Nanobody mutations against a bacterial DUF3768 domain

The site on this bacterial DUF3768 domain-containing protein posed a mixed chemical problem. Aromatic and aliphatic side chains on its strands lay beside charged groups of both signs, so a binder had to cover nonpolar surface while accommodating the charges around it.

Target sequence: MGVAGRVFQTAGINALPWQVQSKIRERVETFDQFTPDNDPYGEHDFGSFEVNDVGKVFWKIDYYDKQLERGSEDPSDPAQTTRVLTIMLAEEH

Starting nanobody (VHH) sequence: QVQLQESGGGLVQAGGSLRLSCAASGSNFLDMDTDWDRQAPGKQRELVATIGFIGGTNYADSVKGRFTISRDNAKNTVYLQMNSLKPEDTAVYYCNALVLTDSNSIRRYWGQGTQVTVSS

Here is the predicted structure of the unmutated complex.
Amino acid sequence: MGVAGRVFQTAGINALPWQVQSKIRERVETFDQFTPDNDPYGEHDFGSFEVNDVGKVFWKIDYYDKQLERGSEDPSDPAQTTRVLTIMLAEEH
Amino acid sequence: QVQLQESGGGLVQAGGSLRLSCAASGSNFLDMDTDWDRQAPGKQRELVATIGFIGGTNYADSVKGRFTISRDNAKNTVYLQMNSLKPEDTAVYYCNALVLTDSNSIRRYWGQGTQVTVSS
Repeated sequence: MGVAGRVFQTAGINALPWQVQSKIRERVETFDQFTPDNDPYGEHDFGSFEVNDVGKVFWKIDYYDKQLERGSEDPSDPAQTTRVLTIMLAEEH
Repeated sequence: QVQLQESGGGLVQAGGSLRLSCAASGSNFLDMDTDWDRQAPGKQRELVATIGFIGGTNYADSVKGRFTISRDNAKNTVYLQMNSLKPEDTAVYYCNALVLTDSNSIRRYWGQGTQVTVSS
């Protein structure tokens, strides 16, 4: 997740201890467990995993315009697209 | 809704310092990314500095080493410390916030802007 992208976390994630939040972000950054259920189109922009004592965590990438006001007109064009990563608990999905 | 109020702008001589403040109300301050942008007359608005929800910071190359963004969660306020100011830093500075909505989408809110003028 470079300077061009943004990362947001839901209230449930934000309520976890900082060390747990940090490990969750690390797992999202290294996630490679895509299946037809969680990545039916092979885009690698959605995933989930279990976290001890927390439960299931989801993450997704949405493609916004550069002003982050609406969805990108062309998500494949980095000149007009900002990638936004959101991390959430299953019950917040 | 989020409301943002900038303050701390003004006239300063080159080489001087100013500290801008961006006070937030209406939402949980901890859940926002906050950016400072600036716009000089006749130029496009440019991103100056960001501070992410988890405290990560980033700076435009033109201000690295001179500007520092920081956050005081108890006061719901983000600061931009501007040192070693140059005439080319003259602009209206806008704080803006990015907020995750209940539908897990992003919304941006803007402050009104505060003028910074750096005389040579």

Residues are numbered sequentially along each chain, without an antibody numbering scheme. All structures and changes in binding were computed, and none was checked by experiment.

In the starting model, the binder's CDR1 paired Asp33 and Asp35 with target Arg6, and CDR2 lay against target Asn14, Trp18 and Arg25. CDR3 placed Leu98, Leu100 and Ile106 around target Phe8. Each trial mutated the baseline, meaning the best design so far, and was compared with it. All mutations were in the binder.

Trial 1. D35T/F53W changed Asp35 in CDR1, which formed a salt bridge with target Arg6, and Phe53 in CDR2, which rested against target Asn14. Predicted binding was greatly reduced, and the baseline stayed. The variant could not be placed reliably on the target. Threonine cannot replace the carboxylate's charge and tryptophan needs more room, so either mutation could have been responsible.

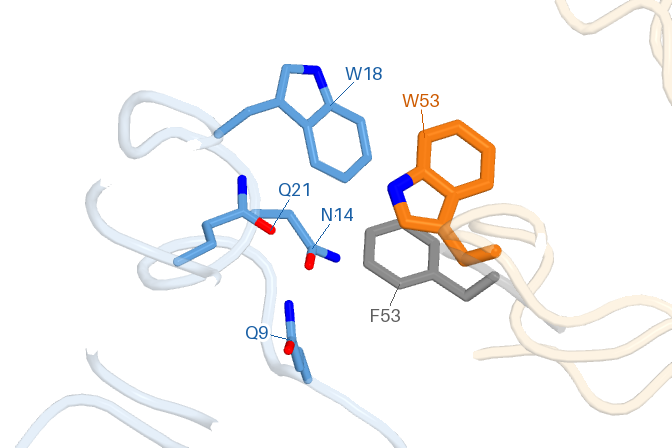
F53W overlaid on the earlier pose near target Gln9, Asn14, Trp18 and Gln21, with the old side chain gray, the new one orange and target residues blue. Dashes in these pictures mark polar contacts in a single prediction; the text counts only contacts that most of the models share.

Trial 2. L98M/S105F altered two CDR3 residues: Leu98, which packed against target Phe8 and Leu68, and Ser105, which only grazed target Tyr64. The pair greatly reduced predicted binding and was dropped. No dependable pose emerged. Flexible methionine may have fitted less snugly than branched leucine, or the new phenyl ring may have disturbed the loop.

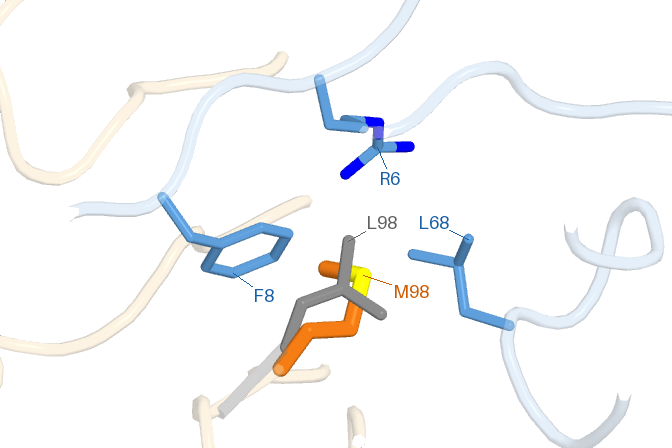
L98M with target Arg6, Phe8 and Leu68.

Trial 3. D31Y/D33Q/T50F replaced Asp31, hydrogen-bonded to target Asn14; Asp33, which paired with target Arg6 and touched Phe8; and Thr50 in CDR2, at the fringe of Arg6. Predicted binding was sharply reduced, so none was kept. The binding mode became uncertain. Losing the charge at 33 was a plausible cause, though the added aromatic bulk could also have interfered.

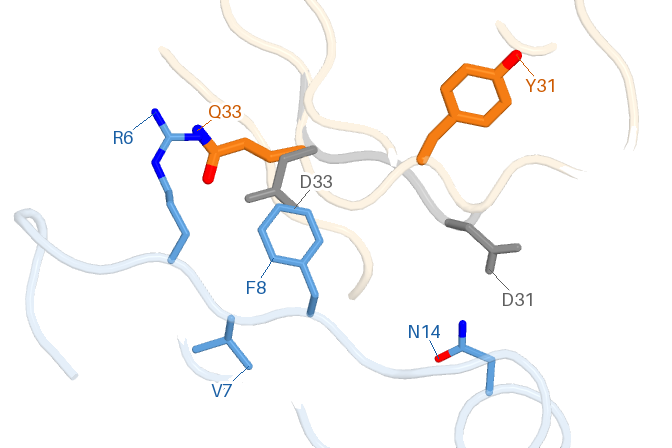
D31Y and D33Q overlaid on the earlier pose, with target Arg6, Val7, Phe8 and Asn14.

Trial 4. L100S/R108L changed Leu100, which covered target Phe8, Thr10 and Thr86, and Arg108, which hydrogen-bonded to the backbone of target Gln67 but lay near the like charge of Arg6. A large reduction in predicted binding left the baseline in place. The model gave no trustworthy complex. Any relief of repulsion was probably outweighed by losing nonpolar cover at 100, the hydrogen-bond donor at 108, or both.

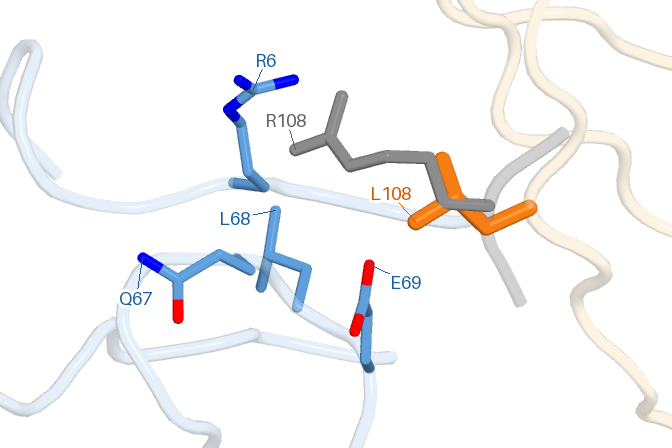
R108L overlaid on the earlier pose, with target Arg6, Gln67, Leu68 and Glu69.

Trial 5. N28T/D31N/N104R involved Asn28 in CDR1, which had no stable target contact, Asp31, bonded to target Asn14, and Asn104 in CDR3. Asn104 hydrogen-bonded through its backbone to target Lys60 and also bonded to the backbone of target Glu92. Predicted binding was improved, and this became the baseline. Thr28 stayed clear, while Asn31 kept its bond and also packed against Asn14. Arg104 retained the Glu92 bond and reached target Thr10, but lost Lys60. Elsewhere, binder Thr50 settled against Arg6, while Asp33, Phe53 and Leu100 each gave up some packing. A neutral amide may have suited position 31, but no mutation could be credited alone.

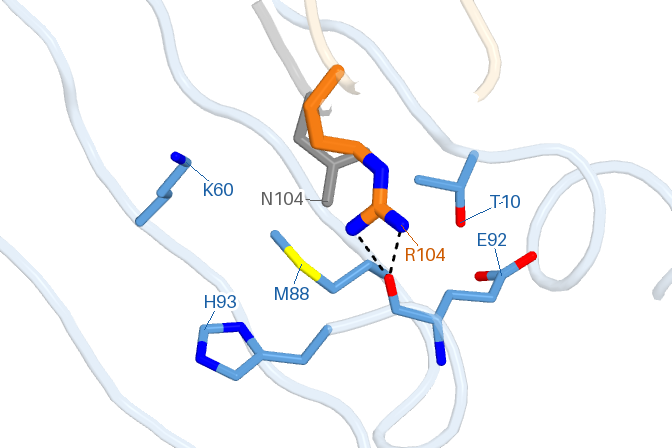
N104R with target Thr10, Lys60, Met88, Glu92 and His93.

Trial 6. D33S/R104Q removed Asp33, a salt-bridge partner of target Arg6, and Arg104, which contacted target Thr10 and the Glu92 backbone. Predicted binding was greatly reduced, and the variant was discarded. Its placement was unreliable. Glutamine could in principle still donate a hydrogen bond, whereas serine could not form a salt bridge, which made position 33 the likelier cause.

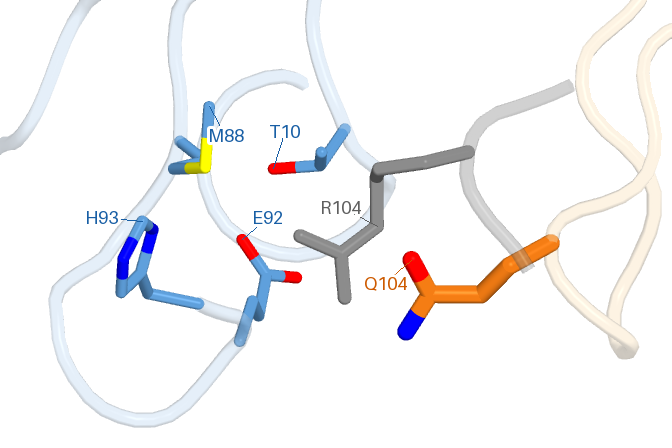
R104Q overlaid on the earlier pose, with target Thr10, Met88, Glu92 and His93.

Trial 7. T50S/R108Y exchanged Thr50, now resting on target Arg6, and Arg108, still bonded to the target Gln67 backbone. The baseline remained, as predicted binding was heavily reduced. No convincing pose was found. A rigid, neutral ring may have been a poor substitute for a flexible cation near target Glu69, though the loss of the Thr50 methyl group was not tested separately.

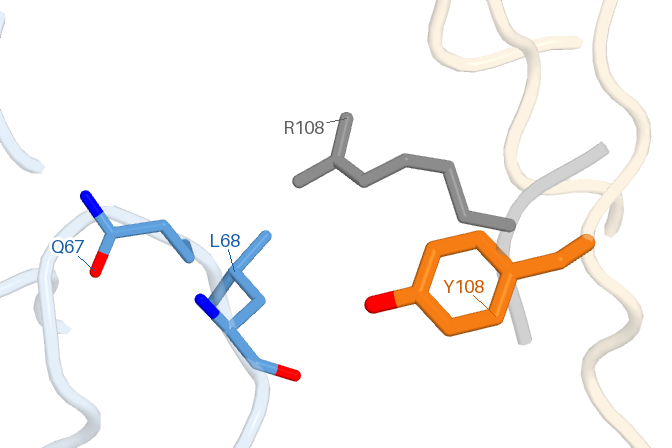
R108Y overlaid on the earlier pose, with target Gln67 and Leu68.

Trial 8. I54L/R104N changed Ile54 in CDR2, which packed against target Arg25, and Arg104, which touched target Thr10 and the Glu92 backbone. Predicted binding was essentially unchanged, and the baseline was retained. Leu54 still met Arg25, and Asn104 kept the Glu92 bond without touching Thr10. Binder Phe53 gained target Val7 as Thr50 left Arg6. Both substitutions appeared tolerated, unless their effects cancelled.

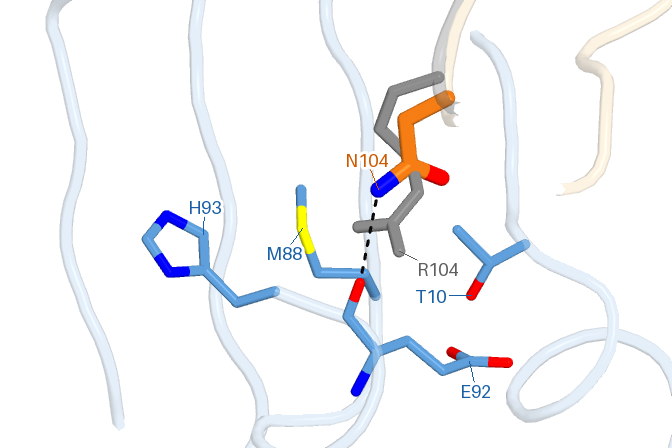
R104N with target Thr10, Met88, Glu92 and His93.

Trial 9. R104N/R108K combined the same change to Arg104, beside target Thr10 and Glu92, with replacement of Arg108, the donor to the target Gln67 backbone. This improved predicted binding, and both mutations were carried forward. Asn104 bonded to Lys60 and Glu92 as at the start, while Lys108 kept the Gln67 bond and packed against target Glu69. Binder Asp33 and Leu100 regained their packing on Phe8 and Thr86, respectively, and Ile106 added a backbone hydrogen bond to target Tyr64; Asn31 and Thr50 lost packing. Comparison with trial 8 suggested that the slimmer lysine helped CDR3 settle, although that trial also differed at 54.

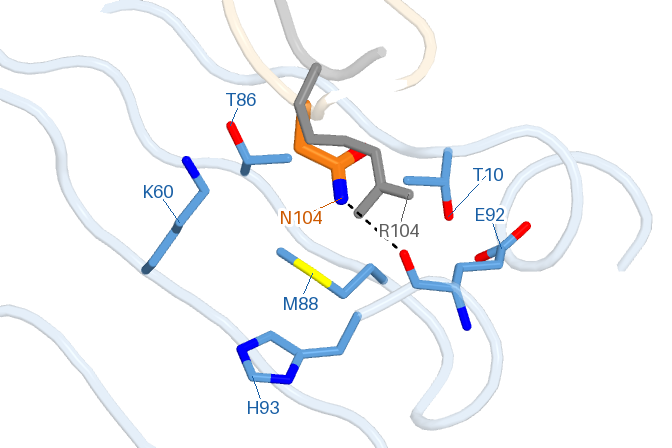
R104N with target Thr10, Lys60, Thr86, Met88, Glu92 and His93.

Trial 10. Y59V/L100R replaced Tyr59 in CDR2, which brushed target Met1, and Leu100, seated on target Phe8, Thr10 and Thr86. Predicted binding was greatly reduced, and neither was adopted. The binder shifted, and Val59 made no stable contact. Arg100 still packed on Phe8 and Thr86, formed a salt bridge with target Asp62 and hydrogen-bonded to Tyr64 and Thr86, but it lay close to positively charged Lys60. Binder Asn104 and Ile106 lost their hydrogen bonds. The new polar contacts apparently did not repay the repulsion and displacement.

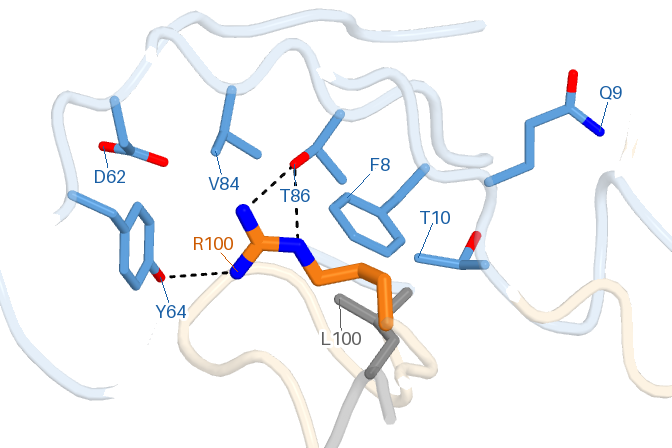
L100R with target Phe8, Gln9, Thr10, Asp62, Tyr64, Val84 and Thr86.

Trial 11. N104H/K108R changed Asn104, bonded to target Lys60 and Glu92, and Lys108, which contacted target Gln67 and Glu69. Predicted binding was reduced, so the baseline held. His104 hydrogen-bonded to Lys60, while binder Ser103 took over the earlier bonds to Lys60 and Glu92 and touched target Met88. Arg108 kept Gln67 but lost Glu69, and the Ile106 backbone bond to target Tyr64 disappeared. This fitted a preference for lysine at 108, though histidine may have contributed.

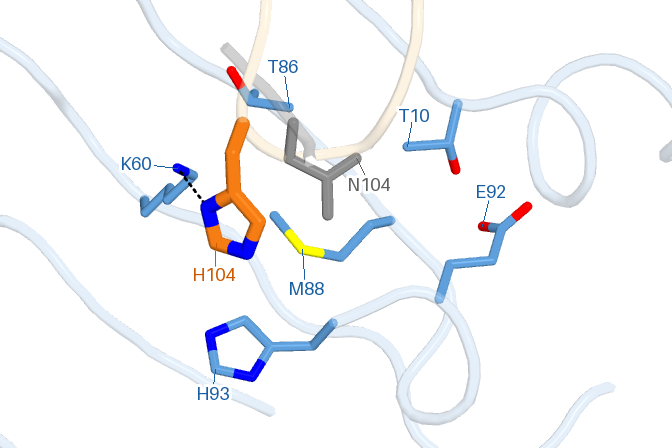
N104H with target Thr10, Lys60, Thr86, Met88, Glu92 and His93.

Trial 12. F53T/L100S shortened Phe53, which by then lay on target Phe8 and Gln9, and Leu100, on target Phe8, Thr10 and Thr86. The result was a large reduction in predicted binding, and the pair was rejected. The complex could not be modelled with confidence. Both mutations removed nonpolar surface from around Phe8, and the parallel with trial 4 cast particular suspicion on L100S.

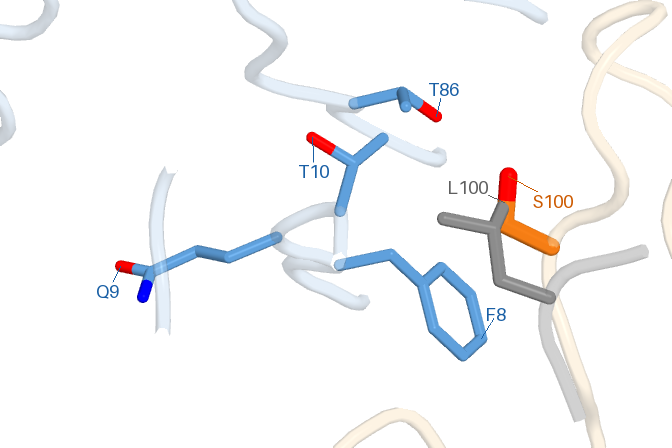
L100S with target Phe8, Gln9, Thr10 and Thr86.

Trial 13. D33W/N58Y replaced Asp33, which paired with target Arg6 and touched Phe8, and Asn58 in CDR2, which had no lasting contact. Predicted binding was reduced, and the baseline stood. Trp33 packed against Arg6 and Phe8 and hydrogen-bonded to the target Val7 backbone, while Tyr58 reached target Gly2. These contacts may explain why a pose survived here, unlike with glutamine or serine at 33, but they seemingly did not make up for the salt bridge.

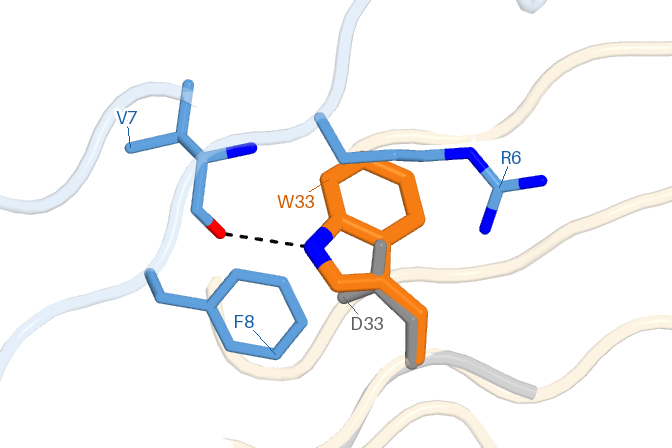
D33W with target Arg6, Val7 and Phe8.

Trial 14. G56R/N58K put positive charges at Gly56 and Asn58 in CDR2, neither of which had a steady partner on the target. The pair reduced predicted binding and was not kept. Arg56 found no partner, and Lys58 hydrogen-bonded to the backbone of target Gly5. The contacts did not explain the decline; losing glycine's backbone freedom was one possibility.

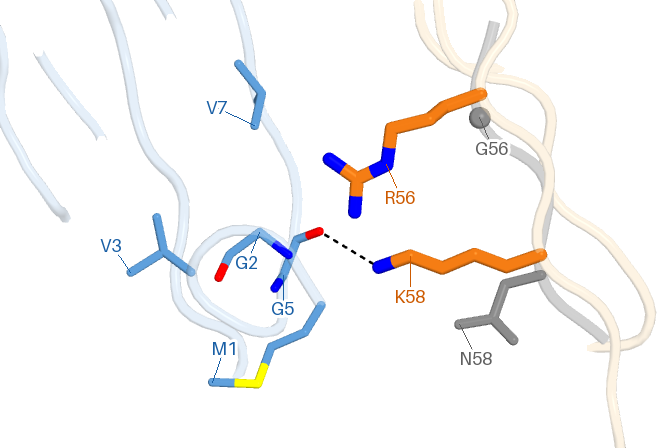
G56R and N58K with target Met1, Gly2, Val3, Gly5 and Val7.

Trial 15. T57I/N104L changed Thr57 in CDR2, which lacked a stable target contact, and Asn104, bonded to target Lys60 and Glu92. Predicted binding was improved, making this the new baseline. Ile57 remained out of contact. Leu104 gave up the Glu92 bond but kept the backbone bond to Lys60, which needs no particular side chain, and packed against target Lys60, Met88 and His93. Covering this partly nonpolar patch probably gained more than the lost bond cost, though an indirect effect of Ile57 was not excluded.

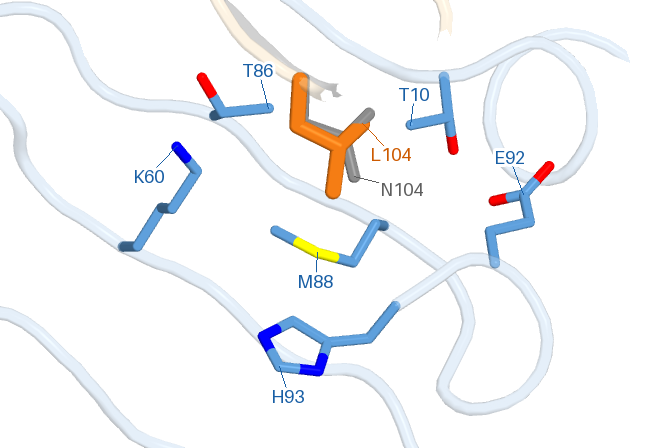
N104L with target Thr10, Lys60, Thr86, Met88, Glu92 and His93.

Trial 16. L104N/K108R reverted Leu104, packed against target Lys60, Met88 and His93, and Lys108, which bonded to the target Gln67 backbone and now formed a salt bridge with Glu69. Predicted binding was greatly reduced, and the baseline was kept. Asn104 recovered the Glu92 bond but lost the packing, and Arg108 held Gln67 without the salt bridge. Since Ile57 was still present, the decline supported the value of Leu104 and Lys108 as a pair.

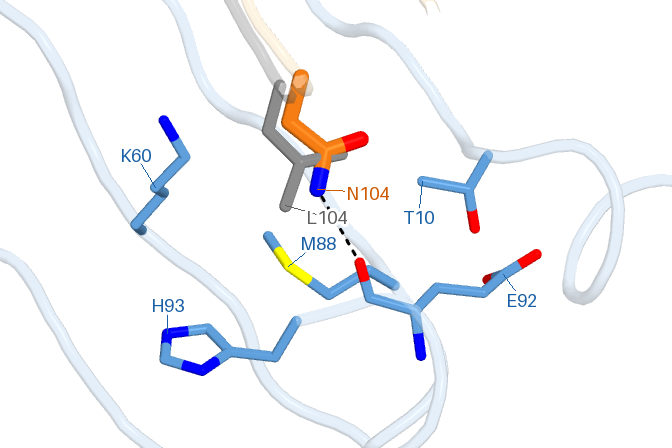
L104N with target Thr10, Lys60, Met88, Glu92 and His93.

Trial 17. L30K/F53A altered Leu30 in CDR1 and Phe53, neither of which steadily touched the target in this baseline. With predicted binding about unchanged, the mutations were not adopted. Neither new residue made contact, although binder Asn31 lost a hydrogen bond to the target Gln9 backbone. The ring at 53 appeared dispensable in this setting.

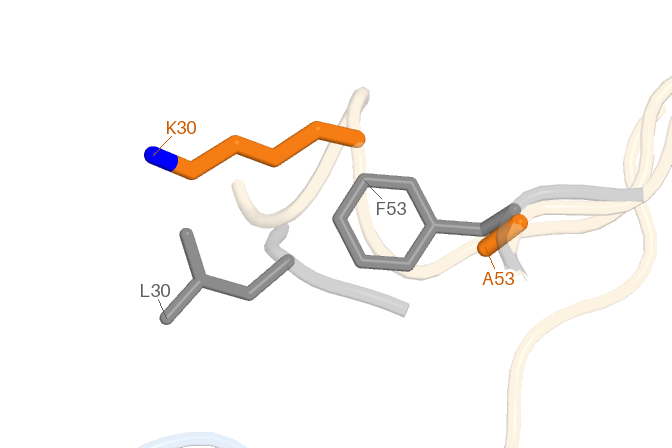
L30K and F53A, with the old binder overlaid on the new pose and no target residue near enough to draw.

Trial 18. T34I/D102R changed Thr34 in CDR1 and Asp102 in CDR3, both without stable target contacts. Predicted binding was again effectively unchanged, and the baseline stayed. Ile34 and Arg102 also made no steady contact, which probably explained why even a charge reversal mattered so little.

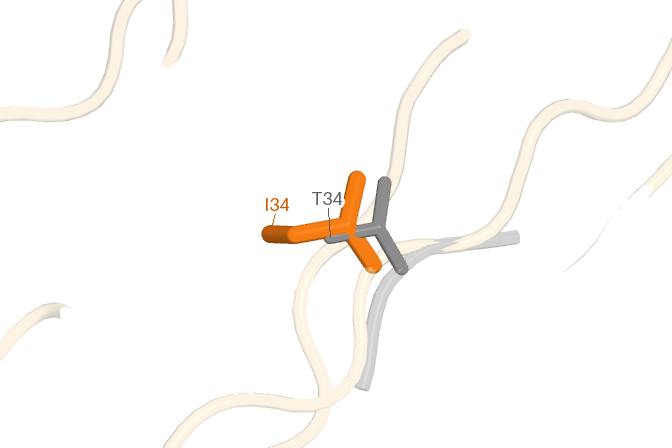
T34I, with no target residue near enough to draw.

The best design was the one from trial 15, carrying N28T/D31N/T57I/N104L/R108K. Its predicted binding was greatly improved over the start, and its interface was modelled with confidence.

Final sequence: QVQLQESGGGLVQAGGSLRLSCAASGSTFLNMDTDWDRQAPGKQRELVATIGFIGGINYADSVKGRFTISRDNAKNTVYLQMNSLKPEDTAVYYCNALVLTDSLSIRKYWGQGTQVTVSS

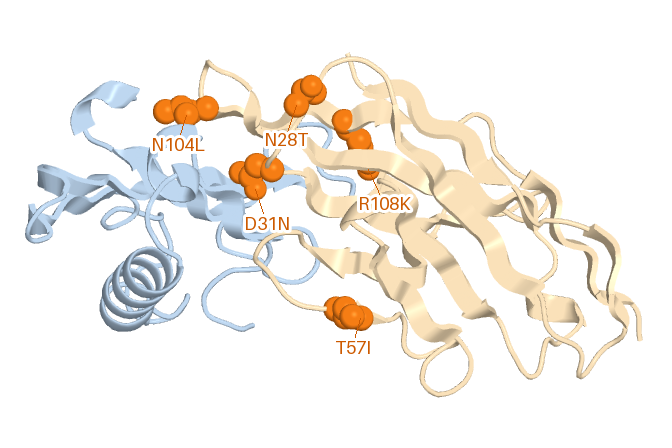
The final complex, with the target pale blue, the binder pale orange and side chains that differ from the start as orange spheres.

The predictions favored a nonpolar CDR3 center with complementary charges beside it. Binder Leu98, Leu100 and Ile106 surrounded target Phe8, with Ile106 also meeting Tyr64 and Val84, and Leu104 extended the cover to Lys60, Met88 and His93. Aspartates at 33 and 35 suited target Arg6. Lysine was preferred at 108, where it engaged both the Gln67 backbone and Glu69, whose charge was also met by framework Arg45. At the edge, binder Asn31 bonded to the target Gln9 backbone, and aliphatic Ile54 packed against Val7, Gln9 and Arg25.

The predictions argued against removing either aspartate, placing a small polar or positive residue at 100, putting a neutral residue at 108, or adding positive charge at 56 and 58 together. Binder positions 30, 34, 53 and 102 tolerated the substitutions tried in the final baseline. Because mutations always came in groups, these preferences were inferences, best supported where several trials agreed.